Q: Which residue stands out at this site?

A: A helix tyrosine, whose ring offers both a flat surface and a hydrogen-bonding hydroxyl. It belongs to the target, a lipocalin/cytosolic fatty-acid binding domain-containing protein from Cucujiformia. All structures and binding effects here are computed and would need confirming by experiment.

Q: The target sequence is: MVLIEGKYAHQKSENLDEYFKANGVPYIPRKMMCSTNPTVEISKSGDKWTITTTTMFRTVAYTFKLGEGYEEHMPGTVLKSTTTLEGDKLITVCVAPNGSETVRTYSFSDEGMILTYKHKESQQEAIRHFKRL

The starting antibody Fv is: VH: DVQLQESGPSLVKPSQTLSLTCSVTGDSVDSNIWSWIRKFPGNRLEYMGFVLKDGETKYNPSLKSRISITRDTSKNQYYLDLNSVTTEDTATYYCANLEGDYWGQGTLVTVSA VL: DIVLTQSPATLSVTPGNSVSLSCRASQSVFDNLHWYQQKSHESPRLLIKYADERISGIPSRFSGSGSGTDFTLSINSVETEDFGMYFCQQILQLPITFGGGTKLEIK

Structure prediction before any mutation:
């Protein structure tokens, strides 16, 4: 049984620029997002989950119930997102106003967390590696 | 504590190249996105360009044929070269990070014969 | 280029009164709008990032609002140290651009 709640520090990323480019993220926000080393905190209170991402630029938090939609604000768009728990993974499906879909998968281990991103239309994928704090 | 300090000439003749240095302390020059910004007489600010963490540069199109931004990681500095200056390039020049939370004190450069 | 139009150009105020400074973008920048203060002989100082996020250490009398094309910097109970120039900046699109500034001066 892997612990999901906790704080995670960014270690490295792979293919993040190409992923955001395929998602249509404008140049400046895209380069800023790729240059960050976020800290992610995942917490649960009752049936509500909160995922808080902190960078040197911003702190953004989303509180949600599993299976229920919520809004995520990205540069230039607002996504309709739903997070589910499948086994010991958190899976967030995001739908843009134009209908394009992206998926983030949070995979946990004793060492930390791997965040995998997939843009369904282009099939571009990216990875962020986090160490458990 | 990140600190930025501009250095270079205060007077440059027309047609010469304006060369400025930004010395960075408290952070690595390859760990942030660093920029040059200038303020003209009359309080108009112009974003000149920046250099990304991987060394890629982007310039204001109004300057692209004249501007070069480079860096030296061993000295922890980055540089502005502006070629073929005219009196219209007289301004206070600032180094800053892209996010805008760190600025140097600024250096006035006058272009005059 | 995204043009940022600041108004008024000059705003005269008696200390203790409140003011609002306007910045309008020629096209939507969503929330990618920053506010700077620049006093005489000083470098610009970032006050508000992303339209409404006050920078740590900036007094709570400063606040930002707006999104899209219309943005406001509000200063409640202006203090004598607040006089100077105020600039907005969009950071969505190249080239990065600034507004023409608003001079806040003592009445």
């Amino acid at each position: 049984m892997v612990l999901i709640e906790g704080k995670y520090a960014h270690q490295k990323s792979e293919n993040l620029d190409e992923y955001f480019k395929a998602n249509g993220v404008p140049y400046i926000p895209r380069k800023m997002m790729c240059s960050t080393n976020p800290t992610v905190e995942i917490s649960k209170s009752g049936d509500k989950w909160t995922i808080t991402t902190t960078t040197m630029f911003r702190t953004v938090a989303y509180t949600f119930k599993l299976g229920e939609g919520y809004e995520e604000h990205m540069p230039g768009t607002v996504l309709k997102s739903t997070t589910t728990l499948e086994g010991d993974k958190l899976i967030t499906v995001c739908v843009a106003p134009n209908g394009s879909e992206t998926v983030r998968t949070y995979s946990f281990s004793d060492e930390g967390m791997i965040l995998t991103y997939k843009h369904k239309e282009s099939q571009q994928e990216a990875i962020r590696h986090f160490k458990r704090l | 504590d990140v600190q930025l300090q501009e250095s270079g000439p205060s007077l440059v003749k027309p047609s010469q190249t304006l060369s400025l240095t930004c010395s960075v302390t408290g952070d690595s020059v390859d760990s942030n996105i660093w920029s040059w910004i200038r303020k003209f007489p009359g309080n108009r600010l112009e974003y000149m360009g920046f250099v990304l963490k991987d060394g890629e540069t982007k310039y204001n199109p109004s300057l692209k044929s004249r501007i070069s931004i480079t860096r030296d990681t061993s000295k922890n500095q980055y540089y502005l070269d502006l070629n073929s200056v005219t009196t219209e390039d007289t301004a206070t020049y600032y180094c800053a990070n892209l996010e805008g939370d760190y600025w140097g004190q600024g250096t006035l450069v006058t272009v005059s014969a | 280029d995204i043009v940022l139009t600041q108004s008024p150009a000059t705003l005269s105020v008696t200390p203790g009164n409140s003011v609002s400074l306007s910045c309008r973008a020629s096209q939507s920048v969503f929330d990618n709008l920053h506010w700077y203060q620049q006093k005489s002989h000083e470098s610009p100082r970032l006050l508000i990032k992303y339209a409404d996020e006050r920078i740590s250490g900036i007094p709570s009398r400063f606040s930002g609002s707006g999104s899209g094309t219309d943005f406001t910097l509000s200063i409640n109970s202006v203090e004598t140290e607040d006089f100077g120039m105020y600039f907005c900046q969009q950071i969505l699109q190249l080239p990065i651009t600034f507004g023409g500034g608003t001079k806040l001066e003592i009445k």

Where do they meet?

A: With each chain numbered sequentially, the heavy chain faces the target's helix at that tyrosine, Y27, and at K31, M32 and S35. The light chain reaches target P26, Y27, I28, M32, F57, R58 and G76.

Q: In the first round, would light I96F be expected to loosen the grip?

A: Yes, the predicted grip loosens. This CDR-L3 isoleucine rests against target I28, whereas phenylalanine meets Y27 in a different pose. The ring may be too bulky for the original fit.

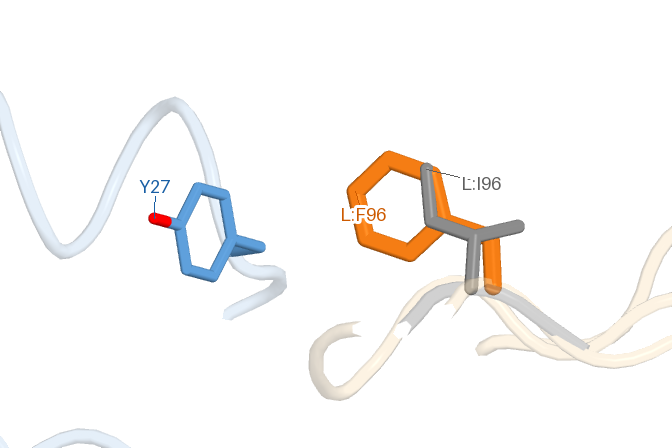
Light I96F near target Y27, with the old binder laid onto the new pose; close-ups show old side chains gray, new ones orange and target residues blue. Dashes in these pictures mark polar contacts in a single prediction; the text counts only contacts that most of the models share.

Q: True or false: light F30Y is predicted to bind less tightly than the starting design.

A: False; predicted binding is roughly equal. Either ring lies against target G76 from CDR-L1, and the hydroxyl seems to add nothing. The phenylalanine stays.

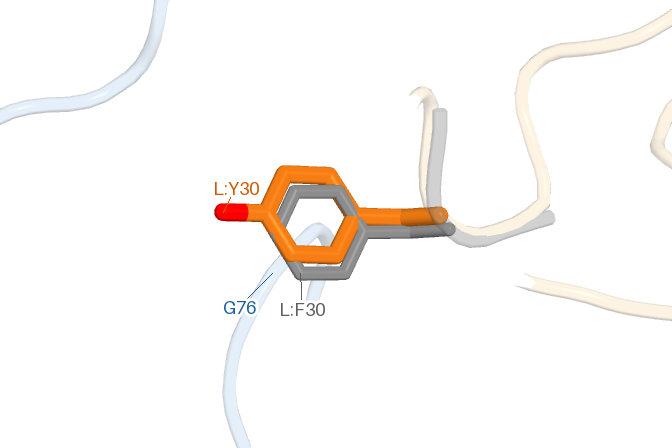
Light F30Y beside target G76.

Q: How would a binder carrying heavy F50G fare?

A: Likely far worse than the starting design. The CDR-H2 phenylalanine leans on target Y27, and with glycine no reliable pose emerges. Removing the side chain may leave a cavity or make the backbone too flexible.

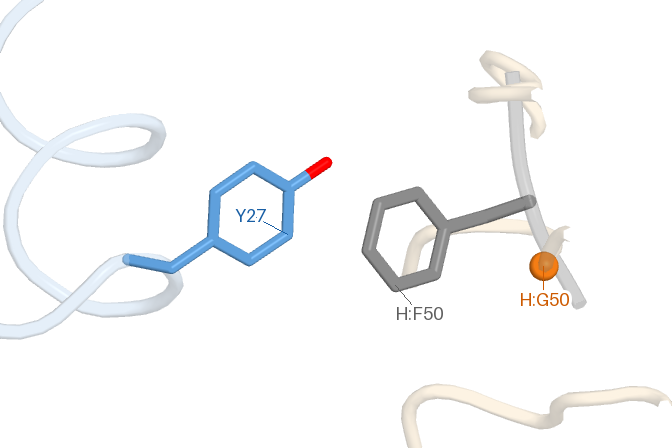
Heavy F50G with target Y27.

Q: Say what heavy E99S does to the interaction.

A: It tightens the modelled interaction, giving the best design so far. The CDR-H3 glutamate sits against target M32 and F57, while serine keeps only F57. The gain plausibly comes from removing a charge from greasy surroundings.

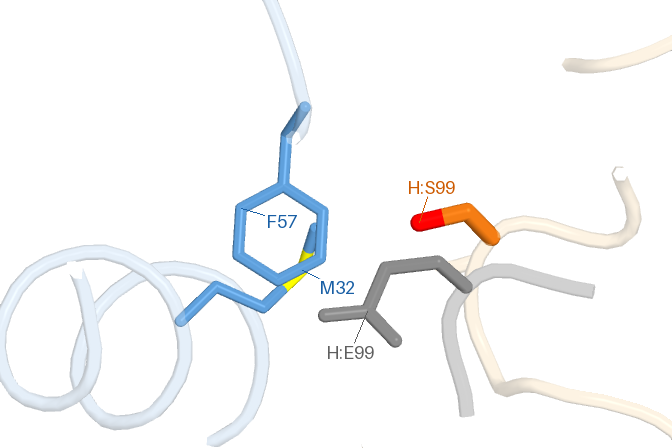
Heavy E99S near target M32 and F57.

Q: With E99S in place, does heavy F50I improve complementarity?

A: No, predicted binding is unchanged, and the change is not kept. Isoleucine gives up target Y27 and only grazes I28. Given the glycine result, hydrophobic bulk may matter more here than the ring itself.

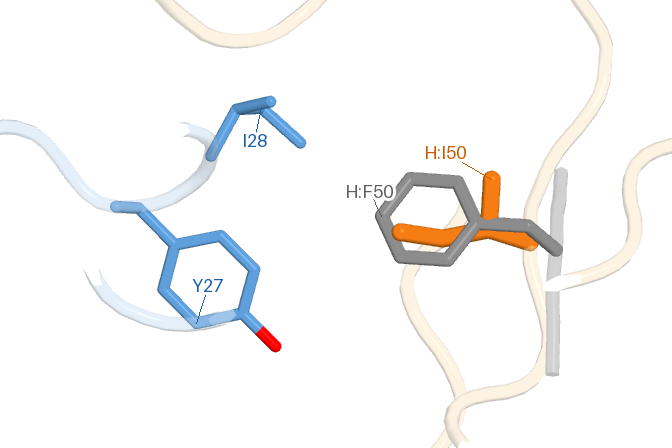
Heavy F50I near target Y27 and I28.

Q: Would heavy F50L + heavy L98P + light F30Y bind better or worse?

A: Far worse than the best design so far, the prediction says. Heavy positions 50 and 98 let go of target Y27 and M32, and heavy E56 loses its hydrogen bond to Y27 and salt bridge to K31. New contacts with target S35 and I28 don't compensate. Light Y30 still meets G76 and was harmless alone, so suspicion falls on the heavy changes, perhaps proline distorting CDR-H3.

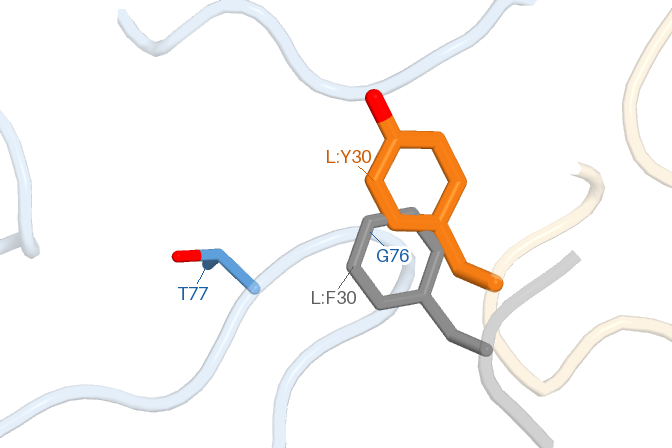
Light F30Y with target G76 and T77.

Q: If light F30K were made, would it lose grip?

A: Yes, its predicted grip loosens greatly. Lysine only brushes target G76, and neighboring light D31 trades its salt bridge with R58 for a hydrogen bond to the G76 backbone. A flexible, charged chain seems a poor substitute for a ring lying flat on glycine.

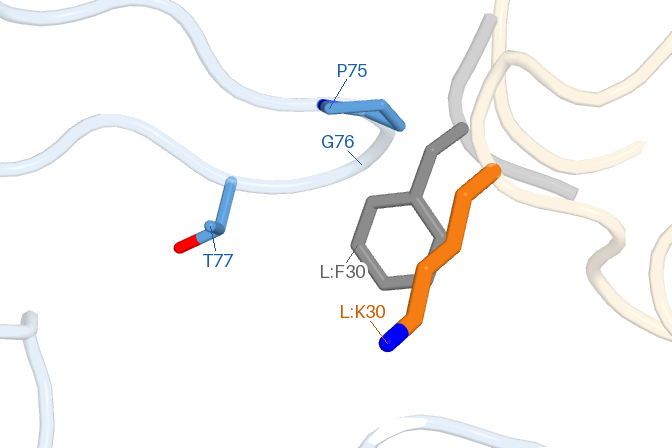
Light F30K near target P75, G76 and T77.

Q: True or false: light F30V + D31V + N32Q binds less tightly than the best design so far.

A: True, as computed. Both valines touch target G76, light V31 also meets P75, and the glutamine skims P29 and P75. Valine cannot keep the salt bridge to R58, a plausible cost, though the changes aren't separated.

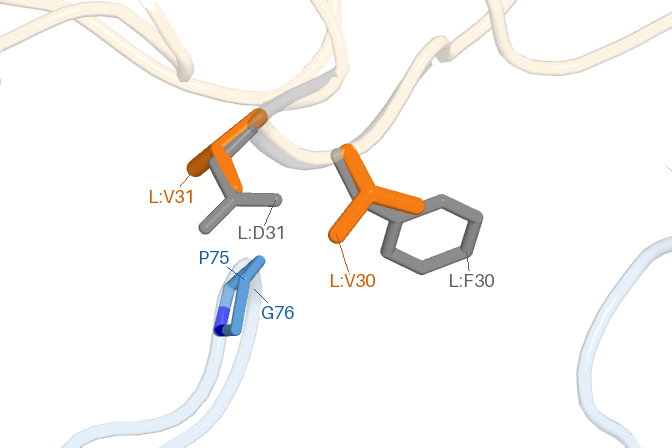
Light F30V + D31V near target P75 and G76, with the old binder laid onto the new pose.

Q: How would the binder fare with heavy L52M?

A: Likely worse. In CDR-H2, leucine lies along target K31, but methionine only grazes Y27. Heavy F50 and E56 lose their respective packing and hydrogen bond with Y27, although light L92 gains contacts with I28 and P29. The longer chain may unsettle its neighbors.

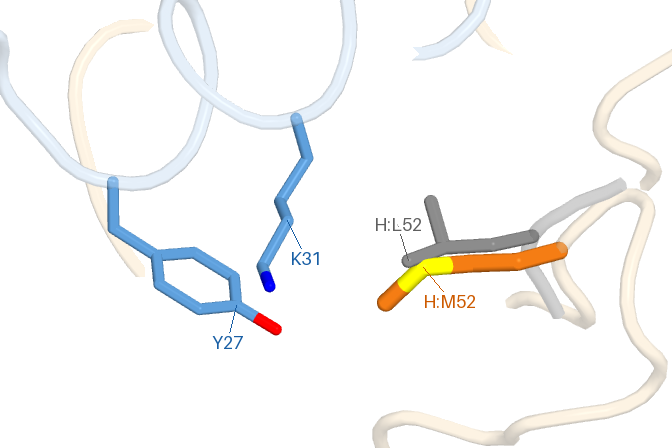
Heavy L52M near target Y27 and K31.

Q: What does heavy N32Q + K58R + L98F do to the interaction?

A: It loosens it in the prediction. The glutamine keeps target M56, the arginine adds a hydrogen bond to Y27, and the phenylalanine reaches I28 as well as M32. Light L92 loses P26, but the contacts don't clearly explain the decline.

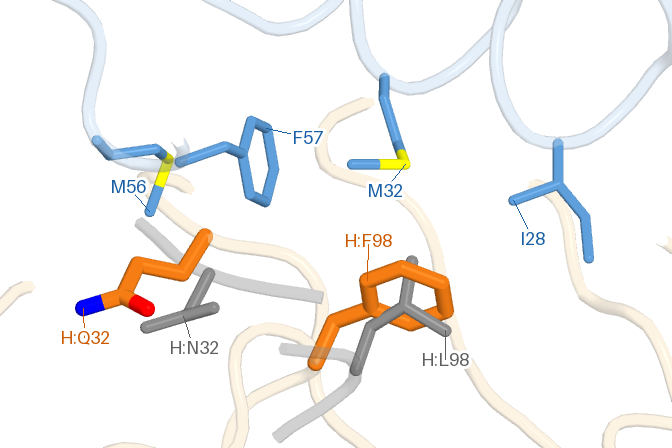
Heavy L98F + N32Q near target I28, M32, M56 and F57.

Q: Does heavy K58G + light K49D + light I96L improve complementarity?

A: No, predicted binding worsens. Glycine leaves target Y27, and heavy E56 loses its hydrogen bond there too. Light K49, a framework residue, hydrogen-bonds to the F57 backbone, which aspartate cannot reproduce. The leucine keeps I28, and light L92 gains I28 and P29. The lost hydrogen bonds may be responsible, but no change is isolated.

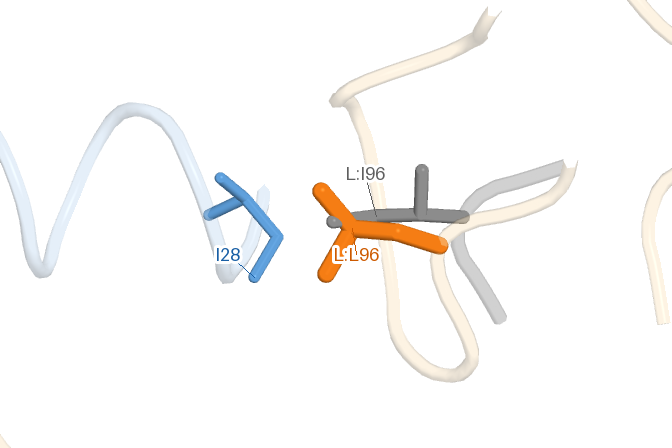
Light I96L beside target I28.

Q: Would heavy L52F bind better or worse?

A: Worse than the best design so far, by prediction. The ring still meets target K31, and light L92 gains P29, but heavy F50 loses Y27 and light I96 loses I28. As with methionine, a bigger residue seems to disturb the surrounding fit.

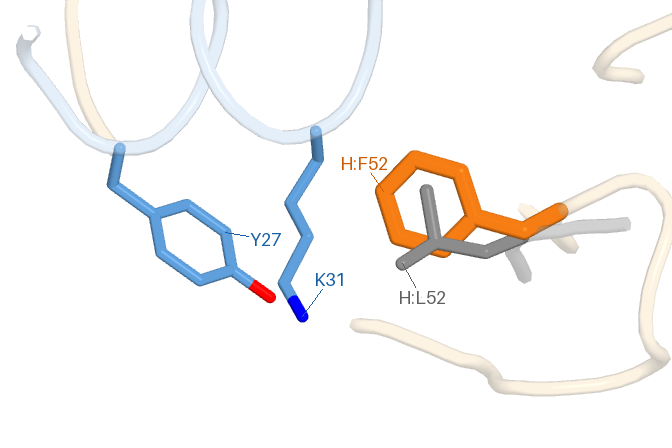
Heavy L52F near target Y27 and K31.

Q: Would heavy I33F lose grip on the target?

A: No, the predicted grip tightens, and this becomes the best design so far. The CDR-H1 isoleucine makes only glancing contact with target M32, S35 and F57, whereas phenylalanine settles against K31, S35 and F57. It probably fills spare room between the target's helix and loop.

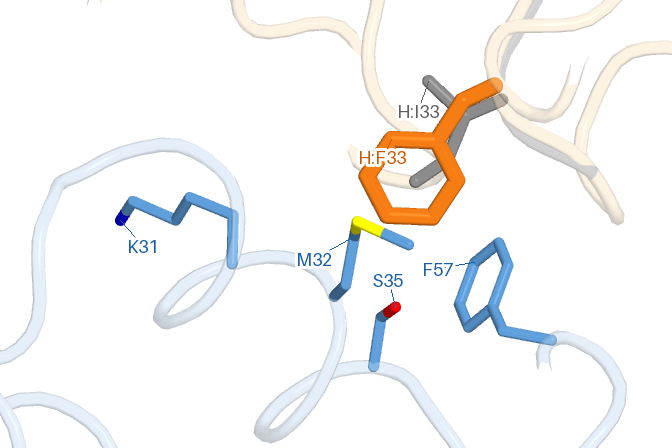
Heavy I33F among target K31, M32, S35 and F57.

Q: True or false: adding heavy L52V + light N32Q + light L92F weakens predicted binding.

A: False; it is computed to be about equal, so none is kept. Valine only skims target K31 and Y27, glutamine firms up contact with P75, and phenylalanine adds G76 to P26. Heavy E56 also nestles against Y27. Small gains and losses may cancel.

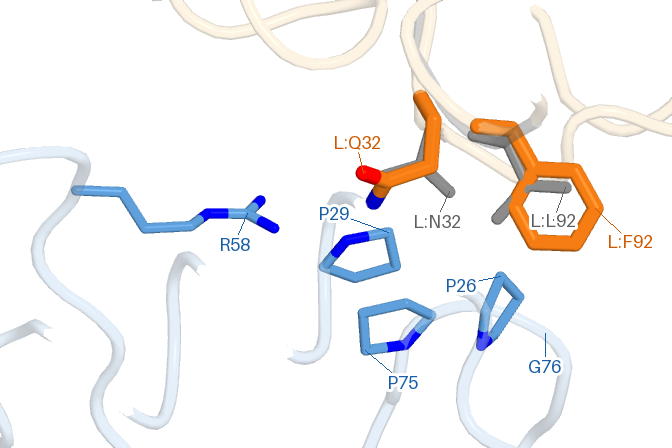
Light L92F + N32Q near target P26, P29, R58, P75 and G76.

Q: How would the binder fare with light L94P?

A: Likely on par with the best design so far, which stands. Proline keeps this CDR-L3 position's nonpolar contacts with target Y27 and I28. Heavy S99 loses F57 and light F30 loses T77, at no evident cost.

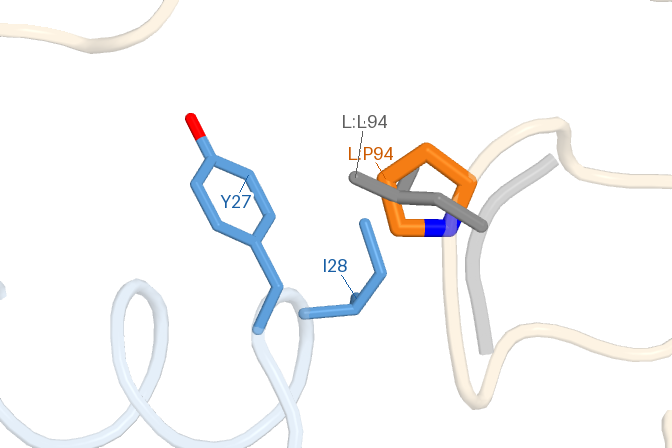
Light L94P against target Y27 and I28.

Q: Say what heavy E56M + light F30H + light Y50D does.

A: It loosens the predicted interaction greatly, leaving no trustworthy pose. The changes remove the glutamate that bonds to target Y27 and K31, make the ring over G76 and T77 more polar, and take away the CDR-L2 tyrosine lying against R58. Any of these could contribute.

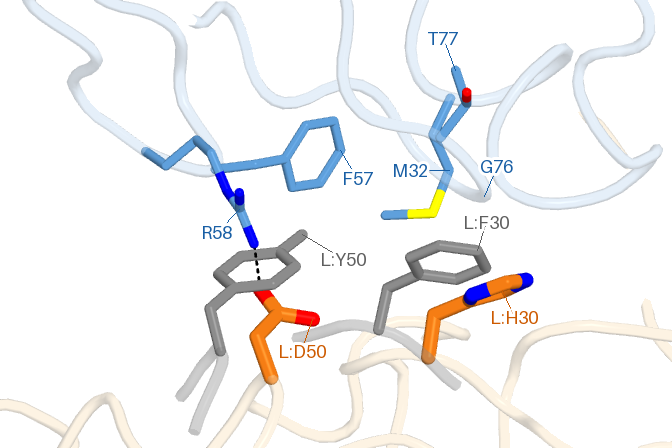
Light F30H + Y50D with target M32, F57, R58, G76 and T77.

Q: Does heavy K58A + heavy S99M + light Q93Y improve complementarity?

A: Yes, predicted binding improves, and all are kept. Alanine still touches target Y27, methionine lies against F57 as serine does, and the CDR-L3 tyrosine covers P26 where glutamine only grazes I28. Heavy K53 gains M56, light F30 gains V78 and light L92 gains P29, while heavy F50 loses Y27. Better nonpolar packing may explain it, but the credit belongs to the set.

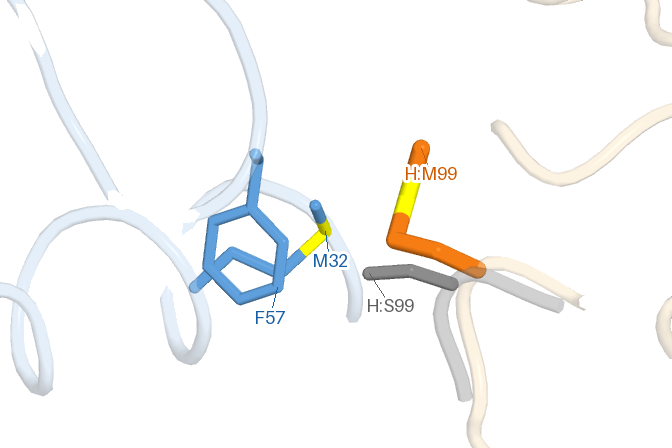
Heavy S99M near target M32 and F57.

Q: Which design is best overall?

A: The one with heavy I33F + K58A + E99M and light Q93Y, which has a confidently modelled interface and is predicted to bind far better than the start. Its sequence is: VH: DVQLQESGPSLVKPSQTLSLTCSVTGDSVDSNFWSWIRKFPGNRLEYMGFVLKDGETAYNPSLKSRISITRDTSKNQYYLDLNSVTTEDTATYYCANLMGDYWGQGTLVTVSA VL: DIVLTQSPATLSVTPGNSVSLSCRASQSVFDNLHWYQQKSHESPRLLIKYADERISGIPSRFSGSGSGTDFTLSINSVETEDFGMYFCQQILYLPITFGGGTKLEIK

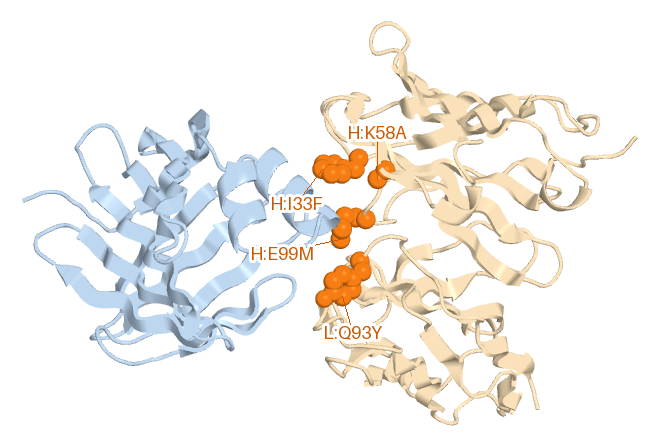
The final complex, with the target pale blue, the binder pale orange and side chains that differ from the start as orange spheres.

Q: What does this target want from a binder?

A: The predictions favor nonpolar packing flanked by polar anchors. Around target K31, M32, S35 and F57, that means an aromatic ring at heavy 33, leucine at heavy 98 and an uncharged residue at heavy 99. The G76 loop suits phenylalanine or tyrosine at light 30. Target P26, Y27 and I28 take aliphatic residues at light 92, 94 and 96, with tyrosine at light 93 and alanine at heavy 58 supported only as part of a set.

The best design also retains heavy E56 against target Y27 and K31, heavy K53 and light K49 against the S35 and F57 backbones, and light D31, Y50 and E53 around R58, though none is changed alone. The predictions disfavor glycine at heavy 50, residues larger than leucine at heavy 52, lysine at light 30 and phenylalanine at light 96.